# Nanobody variants against a Spirosomataceae glyoxalase

Target glyoxalase: MEQSPEAFQNGTLRSILKLHNDLFTSLFRNYLVKRKQGGPDGRFARITQPEQVAYIDHTIRTDQKFKNLLVGTVVGQFTTAELSAFLADEAELTRRIVGMIIDRLSSQLTLLIRADQAAE

Starting nanobody (both chains numbered sequentially): EVQLLESGGGLVQPGGSLRLSCAASGFSFEDYRMSWVRQAPGKGPEWVSGIFAWNEGAYYAASVKGRFTISRDNSKNTLYLQMNSLRAEDTAVYYCARNDYSQGPGVFDPRGQGTLVTVSS

Here is the predicted structure of the unmutated complex.
Amino acid sequence: MEQSPEAFQNGTLRSILKLHNDLFTSLFRNYLVKRKQGGPDGRFARITQPEQVAYIDHTIRTDQKFKNLLVGTVVGQFTTAELSAFLADEAELTRRIVGMIIDRLSSQLTLLIRADQAAE
Amino acid sequence: EVQLLESGGGLVQPGGSLRLSCAASGFSFEDYRMSWVRQAPGKGPEWVSGIFAWNEGAYYAASVKGRFTISRDNSKNTLYLQMNSLRAEDTAVYYCARNDYSQGPGVFDPRGQGTLVTVSS
Repeated sequence: MEQSPEAFQNGTLRSILKLHNDLFTSLFRNYLVKRKQGGPDGRFARITQPEQVAYIDHTIRTDQKFKNLLVGTVVGQFTTAELSAFLADEAELTRRIVGMIIDRLSSQLTLLIRADQAAE
Repeated sequence: EVQLLESGGGLVQPGGSLRLSCAASGFSFEDYRMSWVRQAPGKGPEWVSGIFAWNEGAYYAASVKGRFTISRDNSKNTLYLQMNSLRAEDTAVYYCARNDYSQGPGVFDPRGQGTLVTVSS
């Protein structure tokens, strides 16, 4: 049964993103470290909050491998019915997944700039 | 149908304060990042402030940081902008906008007529 993209977004996608919040923040923190931008003394921490938000947006939109990893984490949580709904409008729902991931990360900038998980 | 209705604008002296409101309907307000955007006479739109849905974290353009405060009341489907220490350059029509995930990240969808703020000495 087809449902609107907004209904799928606010029902299915929101729940998955909320459940896996720590996974997404950890993945982005690791991404920053690998790009030598991370940590409390890194470049990401030193720029303004609007610039941090823009960085997250740009990075996820343009790094296809990283974008696919993040989207795949969400898609991997679908039931078969949810997957069928997703595939029926894949381009639109993928755009919404990406936007919602960006929003969730951008709302938690403090978590993105701390030292990686006491990996010392 | 998505509707956004701005109010609270008016004429104020420099250094004064105003509080803008935006009544939202036709969508699940609590699930969306919201923003204020302003357009001064003869200029293009300028993003002012944003507020996230999940933790209501806020962020601001440098020109208004420290003077303006964005907030939301999800129980009333209402977005607010408290504007203090107003300056002549804050004169503009102020629009509230919803983040439109269907058009891509960072795309905002203003739907209202806006509310005029005039700051004159």

The structures and binding effects described here, however plausible, are computed predictions rather than measurements.

## Mutant 1

Problem: Binder Tyr32, in CDR1, hydrogen-bonds to target Glu6 and Gln9. How does Y32I compare with the starting design, the first incumbent?

Solution: It is predicted to be strongly deleterious, and the incumbent stays. No reliable pose emerges, so the cause is uncertain, though isoleucine's side chain cannot supply those hydrogen bonds.

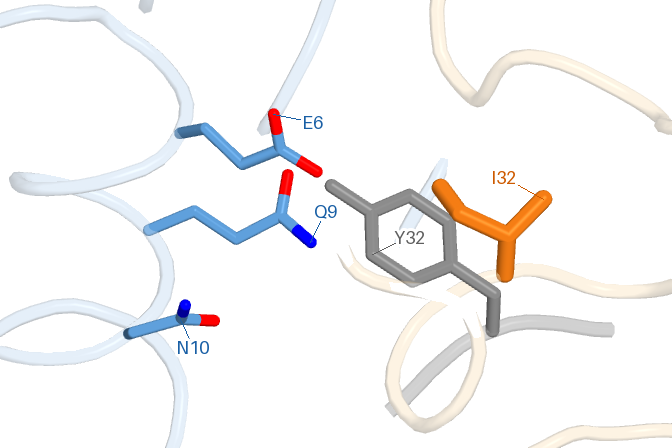
Y32I near target Glu6, Gln9 and Asn10, with the old side chain gray, the new one orange and target residues blue. Throughout, dashed lines are the polar contacts of just the one model drawn; the description keeps to bonds found in a majority of the models.

## Mutant 2

Problem: Binder Pro105, in CDR3, rests against target Asp57, Arg61 and Ile102. What does P105G do?

Solution: It gives a far better predicted binder, which becomes the incumbent. The glycine backbone hydrogen-bonds to target Asp57. Removing proline's rigid ring probably lets the loop settle more comfortably against this helix.

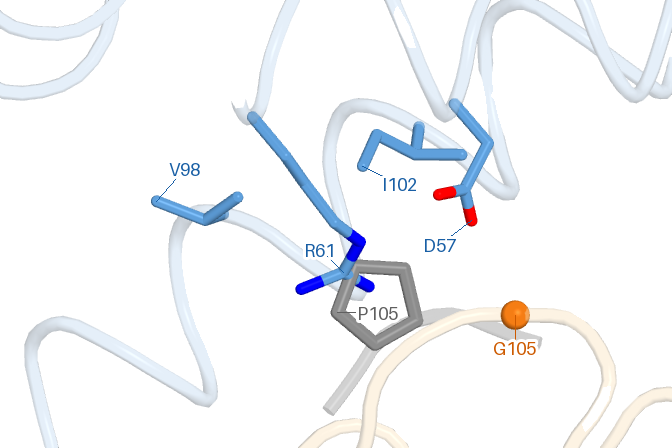
P105G near target Asp57, Arg61, Val98 and Ile102.

## Mutant 3

Problem: In CDR2, binder Trp54 contacts target Asn21, Arg104 and Gln108, while binder Asn55 hydrogen-bonds to the backbone of target Ser107. How does W54Y+N55T fare?

Solution: The pair is predicted to be deleterious. In a changed pose, the tyrosine meets target Gly99, Met100 and Asp103 and makes backbone hydrogen bonds to Arg14 and Asp103. The threonine also touches target Asp103. This rearrangement obscures each edit's share.

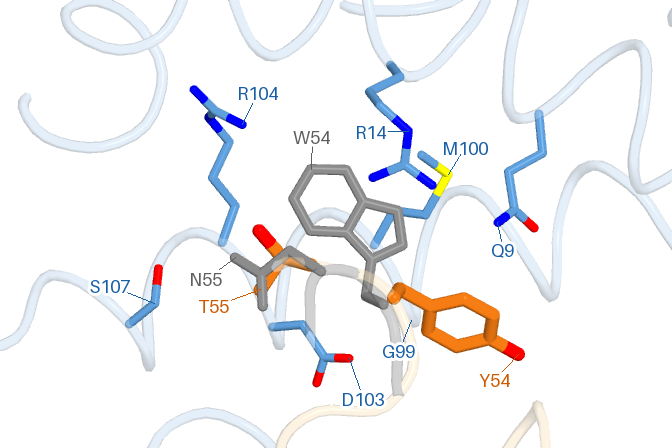
W54Y+N55T near target Arg14, Met100, Asp103 and Arg104, with the old binder laid onto the new pose.

## Mutant 4

Problem: Binder Gly57, in CDR2, has no consistent target contact, and binder Gln103, in CDR3, hydrogen-bonds through its backbone to target Arg61. What follows from G57N+Q103V?

Solution: The combination is predicted to be beneficial, and both edits join the incumbent. The asparagine hydrogen-bonds to target Ser107's backbone, and the valine keeps the bond to target Arg61. Binder Asp31 also gains contact with target Asn10 and a backbone hydrogen bond to target Arg14. The added bonds may help, but neither edit is tested alone.

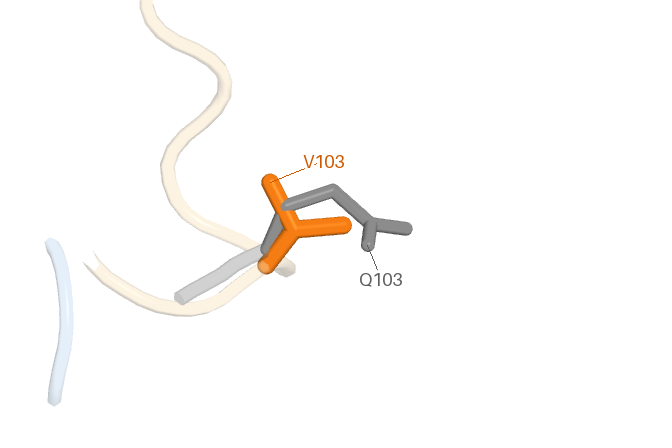
Q103V, with no target residue close enough to be drawn.

## Mutant 5

Problem: Binder Trp54 lies against target Arg104 and Gln108, and binder Ser102, in CDR3, against target Arg96. What is the effect of W54L+S102P?

Solution: This is a much poorer predicted binder. The leucine reaches only target Arg104, and the proline shifts to target Arg95. Binder Asp31 loses its recent gains, and binder Tyr101 leaves target Gln9. A smaller packing surface, a stiffer loop or both could be responsible.

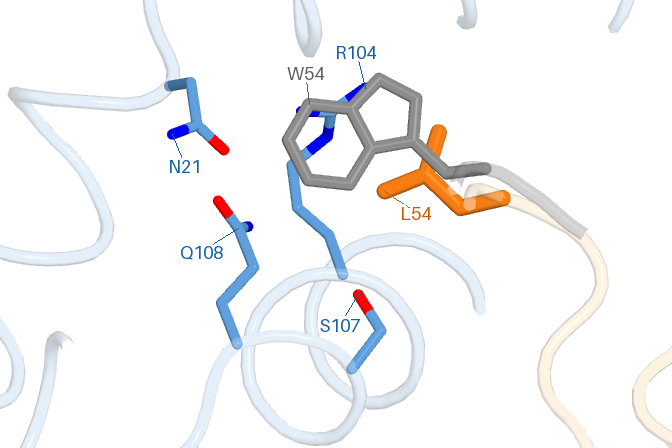
W54L near target Asn21, Arg104, Ser107 and Gln108.

## Mutant 6

Problem: Binder Asn55 hydrogen-bonds to the backbone of target Ser107. What does N55T do alone?

Solution: The edit is predicted to be neutral and is not kept. Threonine preserves the bond and nestles against the same serine, so its hydroxyl appears to stand in for the amide.

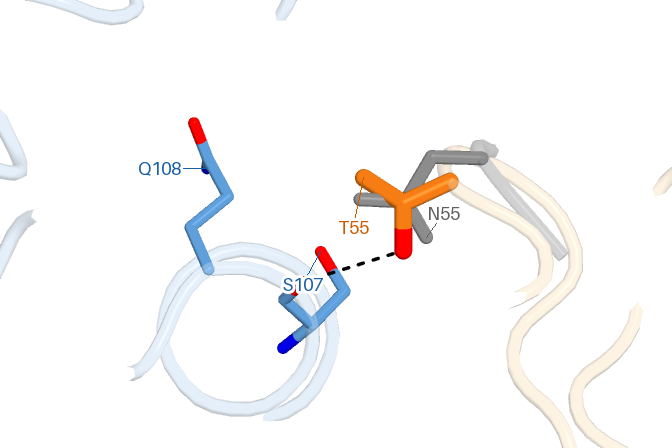
N55T beside target Ser107 and Gln108.

## Mutant 7

Problem: In CDR3, binder Tyr101 sits against target Gln9, Gly99, Met100 and Asp103, and binder Ser102 touches target Arg96. How does Y101D+S102G compare?

Solution: Predicted binding is far poorer. The aspartate makes a backbone hydrogen bond to target Arg61 but packs only against Gly99, while the glycine merely grazes target Arg95, Arg96 and Gly99. Lost ring packing and a new negative charge near target Asp103 are plausible causes, though the glycine may contribute.

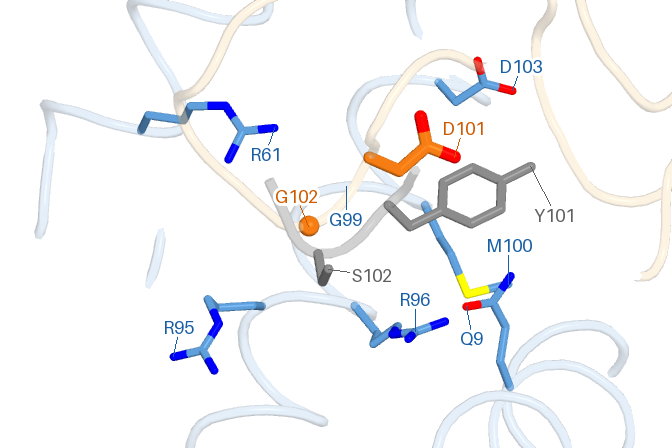
Y101D+S102G near target Arg61, Arg96, Gly99 and Asp103.

## Mutant 8

Problem: Binder Tyr101 and Ser102 again start against target Gln9, Arg96, Gly99, Met100 and Asp103. What about Y101F+S102A?

Solution: This pair is predicted to be neutral, leaving the incumbent in place. Phenylalanine keeps the tyrosine's packing partners, alanine brushes target Glu92, Arg95 and Arg96, and binder Trp54 gains packing and a hydrogen bond with target Ser107. Both hydroxyls seem dispensable when the ring remains.

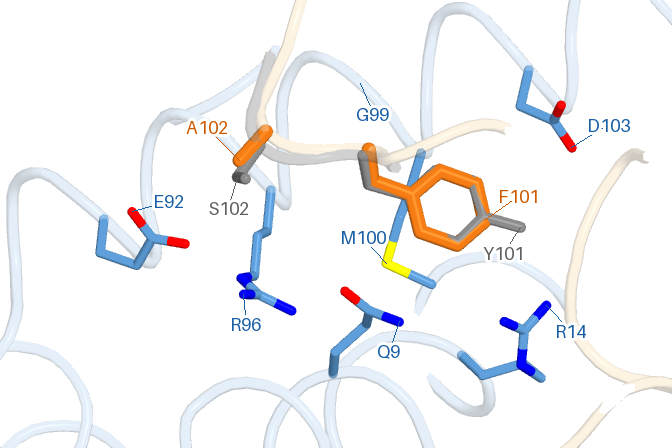
Y101F+S102A near target Gln9, Arg96, Met100 and Asp103.

## Mutant 9

Problem: Binder Phe52, in CDR2, covers target Asp103, Ser106 and Ser107, while binder Gly104, in CDR3, skims target Asp57 and Arg61. What does F52Y+G104D do?

Solution: It is predicted to be strongly deleterious. The tyrosine keeps the same partners, and the aspartate forms a salt bridge with target Arg61. Other contacts shift, with binder framework residue Trp47 leaving target Pro50. Burying new polar groups may be costly, but the contacts do not clearly explain so large a loss.

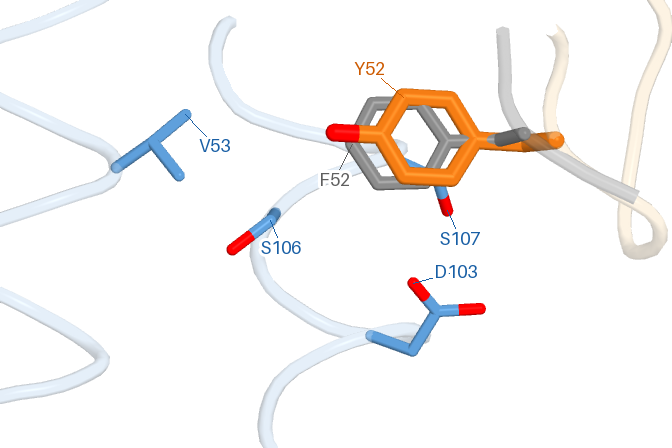
F52Y near target Val53, Asp103, Ser106 and Ser107.

## Mutant 10

Problem: The amide of binder Asn55 bonds to target Ser107's backbone. How does N55L fare?

Solution: Predicted binding is about the same, so asparagine stays. Leucine loses the hydrogen bond and only lightly contacts target Ser107 and Gln108, suggesting that this bond contributes little.

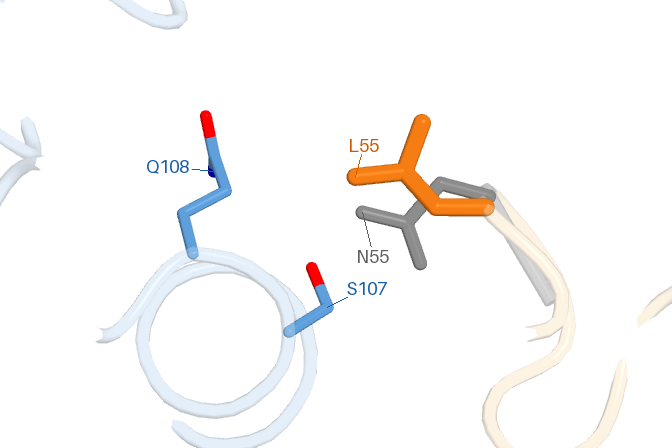
N55L beside target Ser107 and Gln108.

## Mutant 11

Problem: Binder Phe52 contacts target Asp103, Ser106 and Ser107, and binder Asn57 hydrogen-bonds to target Ser107's backbone. What follows from F52M+N57F?

Solution: A much poorer predicted binder results. Methionine retains the old ring's partners, while the new phenylalanine trades the hydrogen bond for packing against target Gln49, Ser107 and Leu109. CDR3 gains hydrogen bonds to target Arg95 and Asp103. Losing the flat ring at binder position 52 or the polar group at 57 may outweigh these gains.

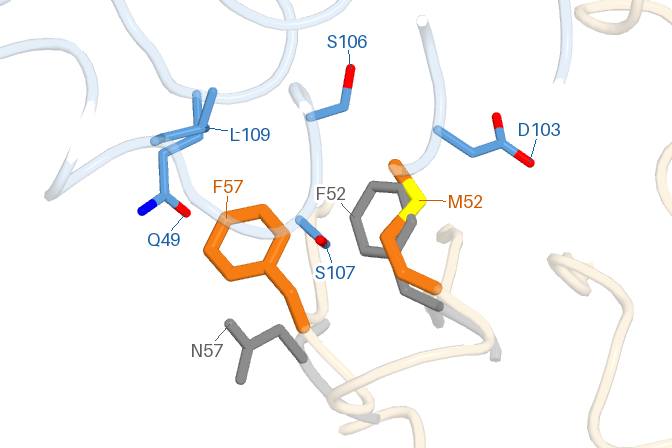
F52M+N57F near target Gln49, Asp103, Ser107 and Leu109.

## Mutant 12

Problem: The ring of binder Tyr101 meets target Gln9, Gly99, Met100 and Asp103. What is the effect of Y101S?

Solution: The edit is predicted to be deleterious. Serine hydrogen-bonds to target Asp103 and, through its backbone, Arg61, but packs only against Gly99. Binder Asp31 also loses contacts with target Asn10 and Arg14. Together with mutant 8, this suggests that ring packing matters more here than hydrogen bonding.

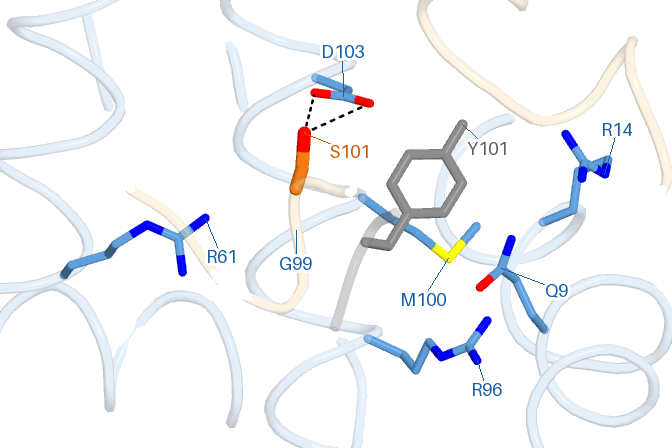
Y101S near target Gln9, Arg61, Gly99, Met100 and Asp103.

## Mutant 13

Problem: Binder Arg33, in CDR1, lies against target Asp103 and forms a salt bridge with it. How does R33H compare?

Solution: It is a far poorer predicted binder. Histidine still touches and hydrogen-bonds to that aspartate, but it is shorter and mostly uncharged. The missing salt bridge is the likely cost.

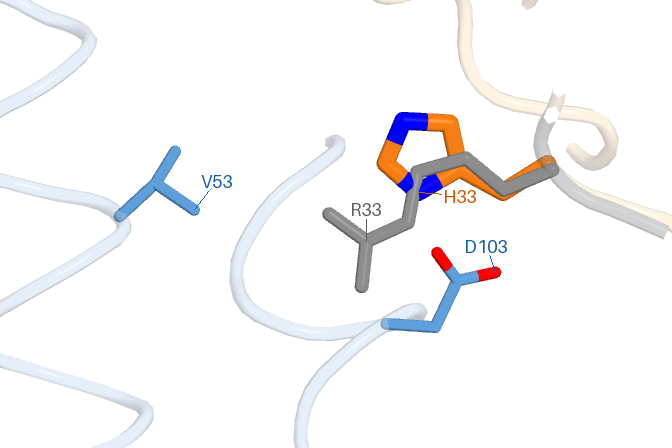
R33H near target Val53 and Asp103.

## Mutant 14

Problem: Binder Asp31, in CDR1, touches target Asn10 and Arg14, holding the latter by a salt bridge and a backbone hydrogen bond. Binder Asp109, in CDR3, has no lasting target contact. What does D31E+D109G do?

Solution: The pair is predicted to be beneficial, and this mutant becomes the incumbent. Glutamate preserves the aspartate's interactions, and the glycine still has no regular partner. Binder Trp54 leaves target Gln108 and gains Arg14, Leu17 and Lys18. Better seating of that ring may explain the gain, which cannot be assigned to either edit.

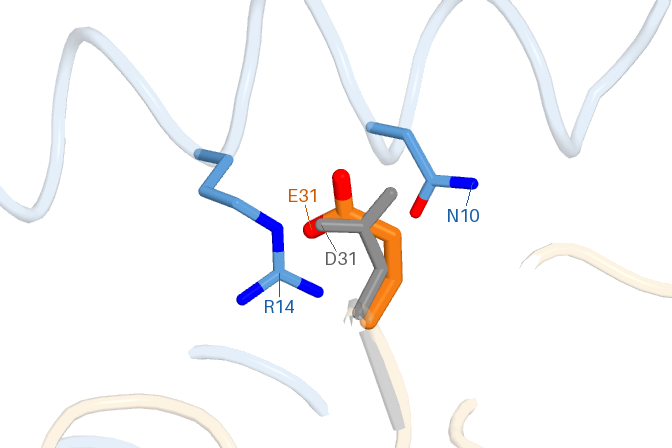
D31E beside target Asn10 and Arg14.

## Mutant 15

Problem: Binder Tyr32 hydrogen-bonds to target Glu6 and Gln9, and binder Ser102 leans on target Arg96. How does Y32T+S102D fare?

Solution: Together the edits are predicted to be strongly deleterious. Threonine makes no stable target contact, and the aspartate pairs with target Arg95 but approaches the negative Glu92. Losing the tyrosine's reach would fit mutant 1, although charge repulsion may also matter.

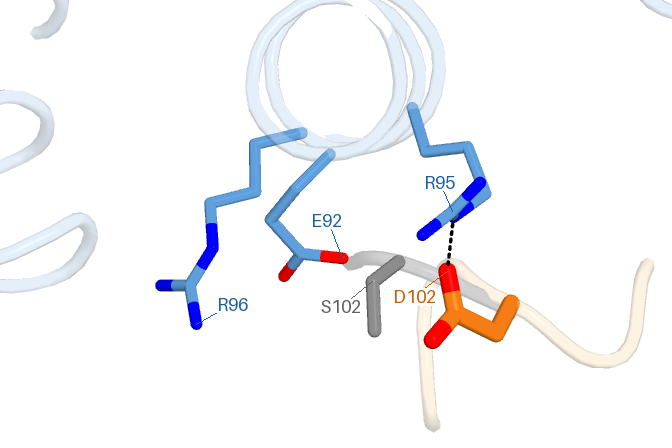
S102D near target Glu92, Arg95 and Arg96.

## Mutant 16

Problem: Binder Trp54 now contacts target Arg14, Leu17, Lys18, Met100, Asp103, Arg104 and Ser107, hydrogen-bonding to Asp103. Binder Asn55 still bonds to target Ser107's backbone. What does W54Y+N55T do on this incumbent?

Solution: It makes a much poorer predicted binder. The tyrosine keeps only target Arg14 and Arg104, the threonine retains its hydrogen bond, and binder Tyr59 leaves target Gln49. Since N55T alone is predicted to be neutral on the previous incumbent, losing tryptophan's broad ring is the likelier cause.

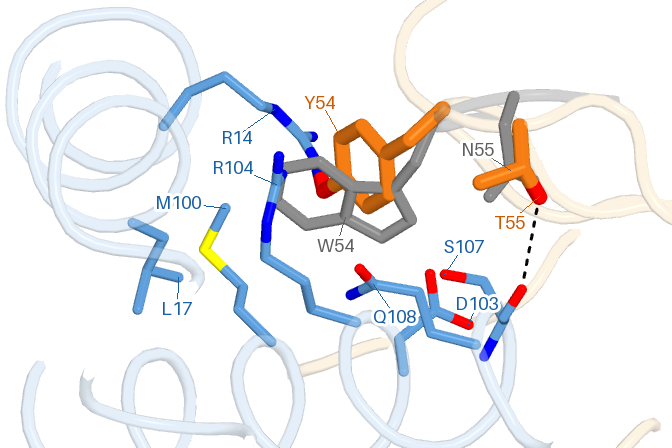
W54Y+N55T near target Arg14, Leu17, Asp103, Arg104 and Ser107.

## Mutant 17

Problem: Binder Glu31 touches target Asn10 and Arg14, with a salt bridge and a backbone hydrogen bond to the latter. What follows from E31N?

Solution: The predicted effect is neutral, and glutamate stays. Asparagine keeps the packing and backbone bond and replaces the salt bridge with a hydrogen bond, while binder Tyr101 loses its bond to target Arg14. A negative charge appears optional here.

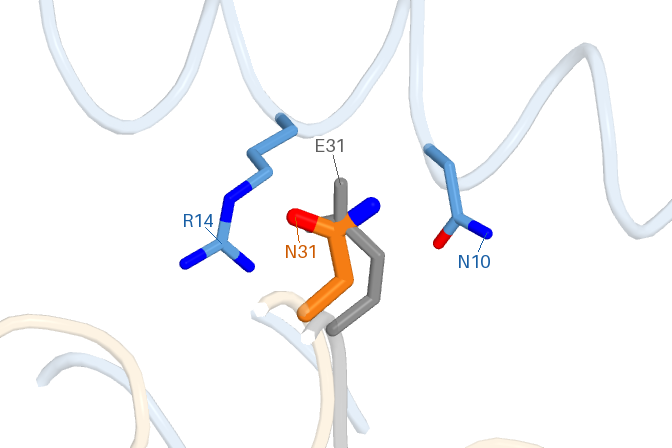
E31N beside target Asn10 and Arg14.

## Mutant 18

Problem: Binder Glu31 engages target Asn10 and Arg14, and the backbone of binder Gly105 hydrogen-bonds to target Asp57. How does E31N+G105R compare?

Solution: The pair is predicted to be neutral and is not adopted. Asparagine behaves as before, while arginine exchanges the backbone bond for packing against target Ala54 and Asp57. This suggests that mutant 2 benefits more from removing proline than from glycine itself.

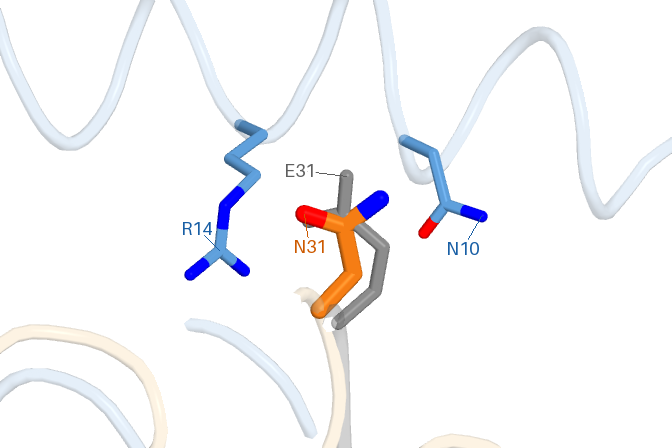
E31N in the double mutant, beside target Asn10 and Arg14.

## What this target wants from a binder

The overall best is mutant 14, which carries D31E+G57N+Q103V+P105G+D109G. It is a far better predicted binder than the start, with a confidently modelled interface.

Final nanobody: EVQLLESGGGLVQPGGSLRLSCAASGFSFEEYRMSWVRQAPGKGPEWVSGIFAWNENAYYAASVKGRFTISRDNSKNTLYLQMNSLRAEDTAVYYCARNDYSVGGGVFGPRGQGTLVTVSS

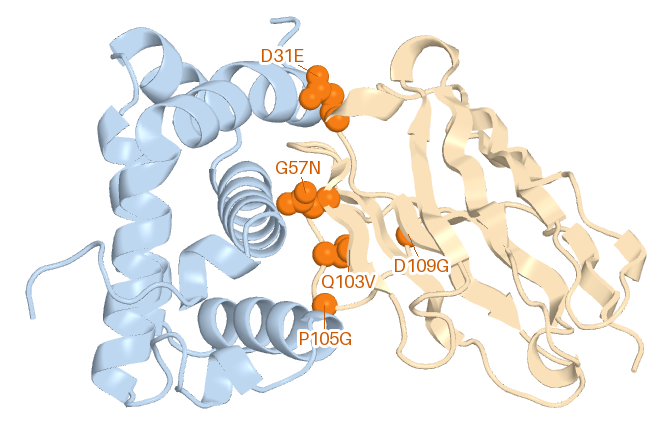
The final complex, with the target pale blue, the binder pale orange and side chains that differ from the start as orange spheres.

The predictions favor a positive charge and aromatic rings around target Asp103. Binder Arg33 supplies the salt bridge, Trp54 spans neighboring target helices, and position 101 accepts tyrosine or phenylalanine. Binder Phe52 also packs here, although its replacements are tested only in pairs.

Around this core, they favor binder Tyr32 reaching target Glu6 and Gln9, and an acid or amide at binder position 31 facing target Arg14. Binder Asn57 bonds to target Ser107, and binder Trp47 and Tyr59 cover the patch around target Pro50, but their individual contributions are untested. Along target Asp57 and Arg61, CDR3 bonds through its backbone, and binder position 105 takes glycine or arginine. Binder position 55 is tolerant, while 102 accommodates serine or alanine.

The predictions disfavor proline at binder position 105, histidine at 33, and smaller side chains in place of the rings at 32, 54 and 101. Aspartate at 101, 102 or 104 also warrants caution: each appears only in a double mutant with much poorer predicted binding, even where it adds a salt bridge.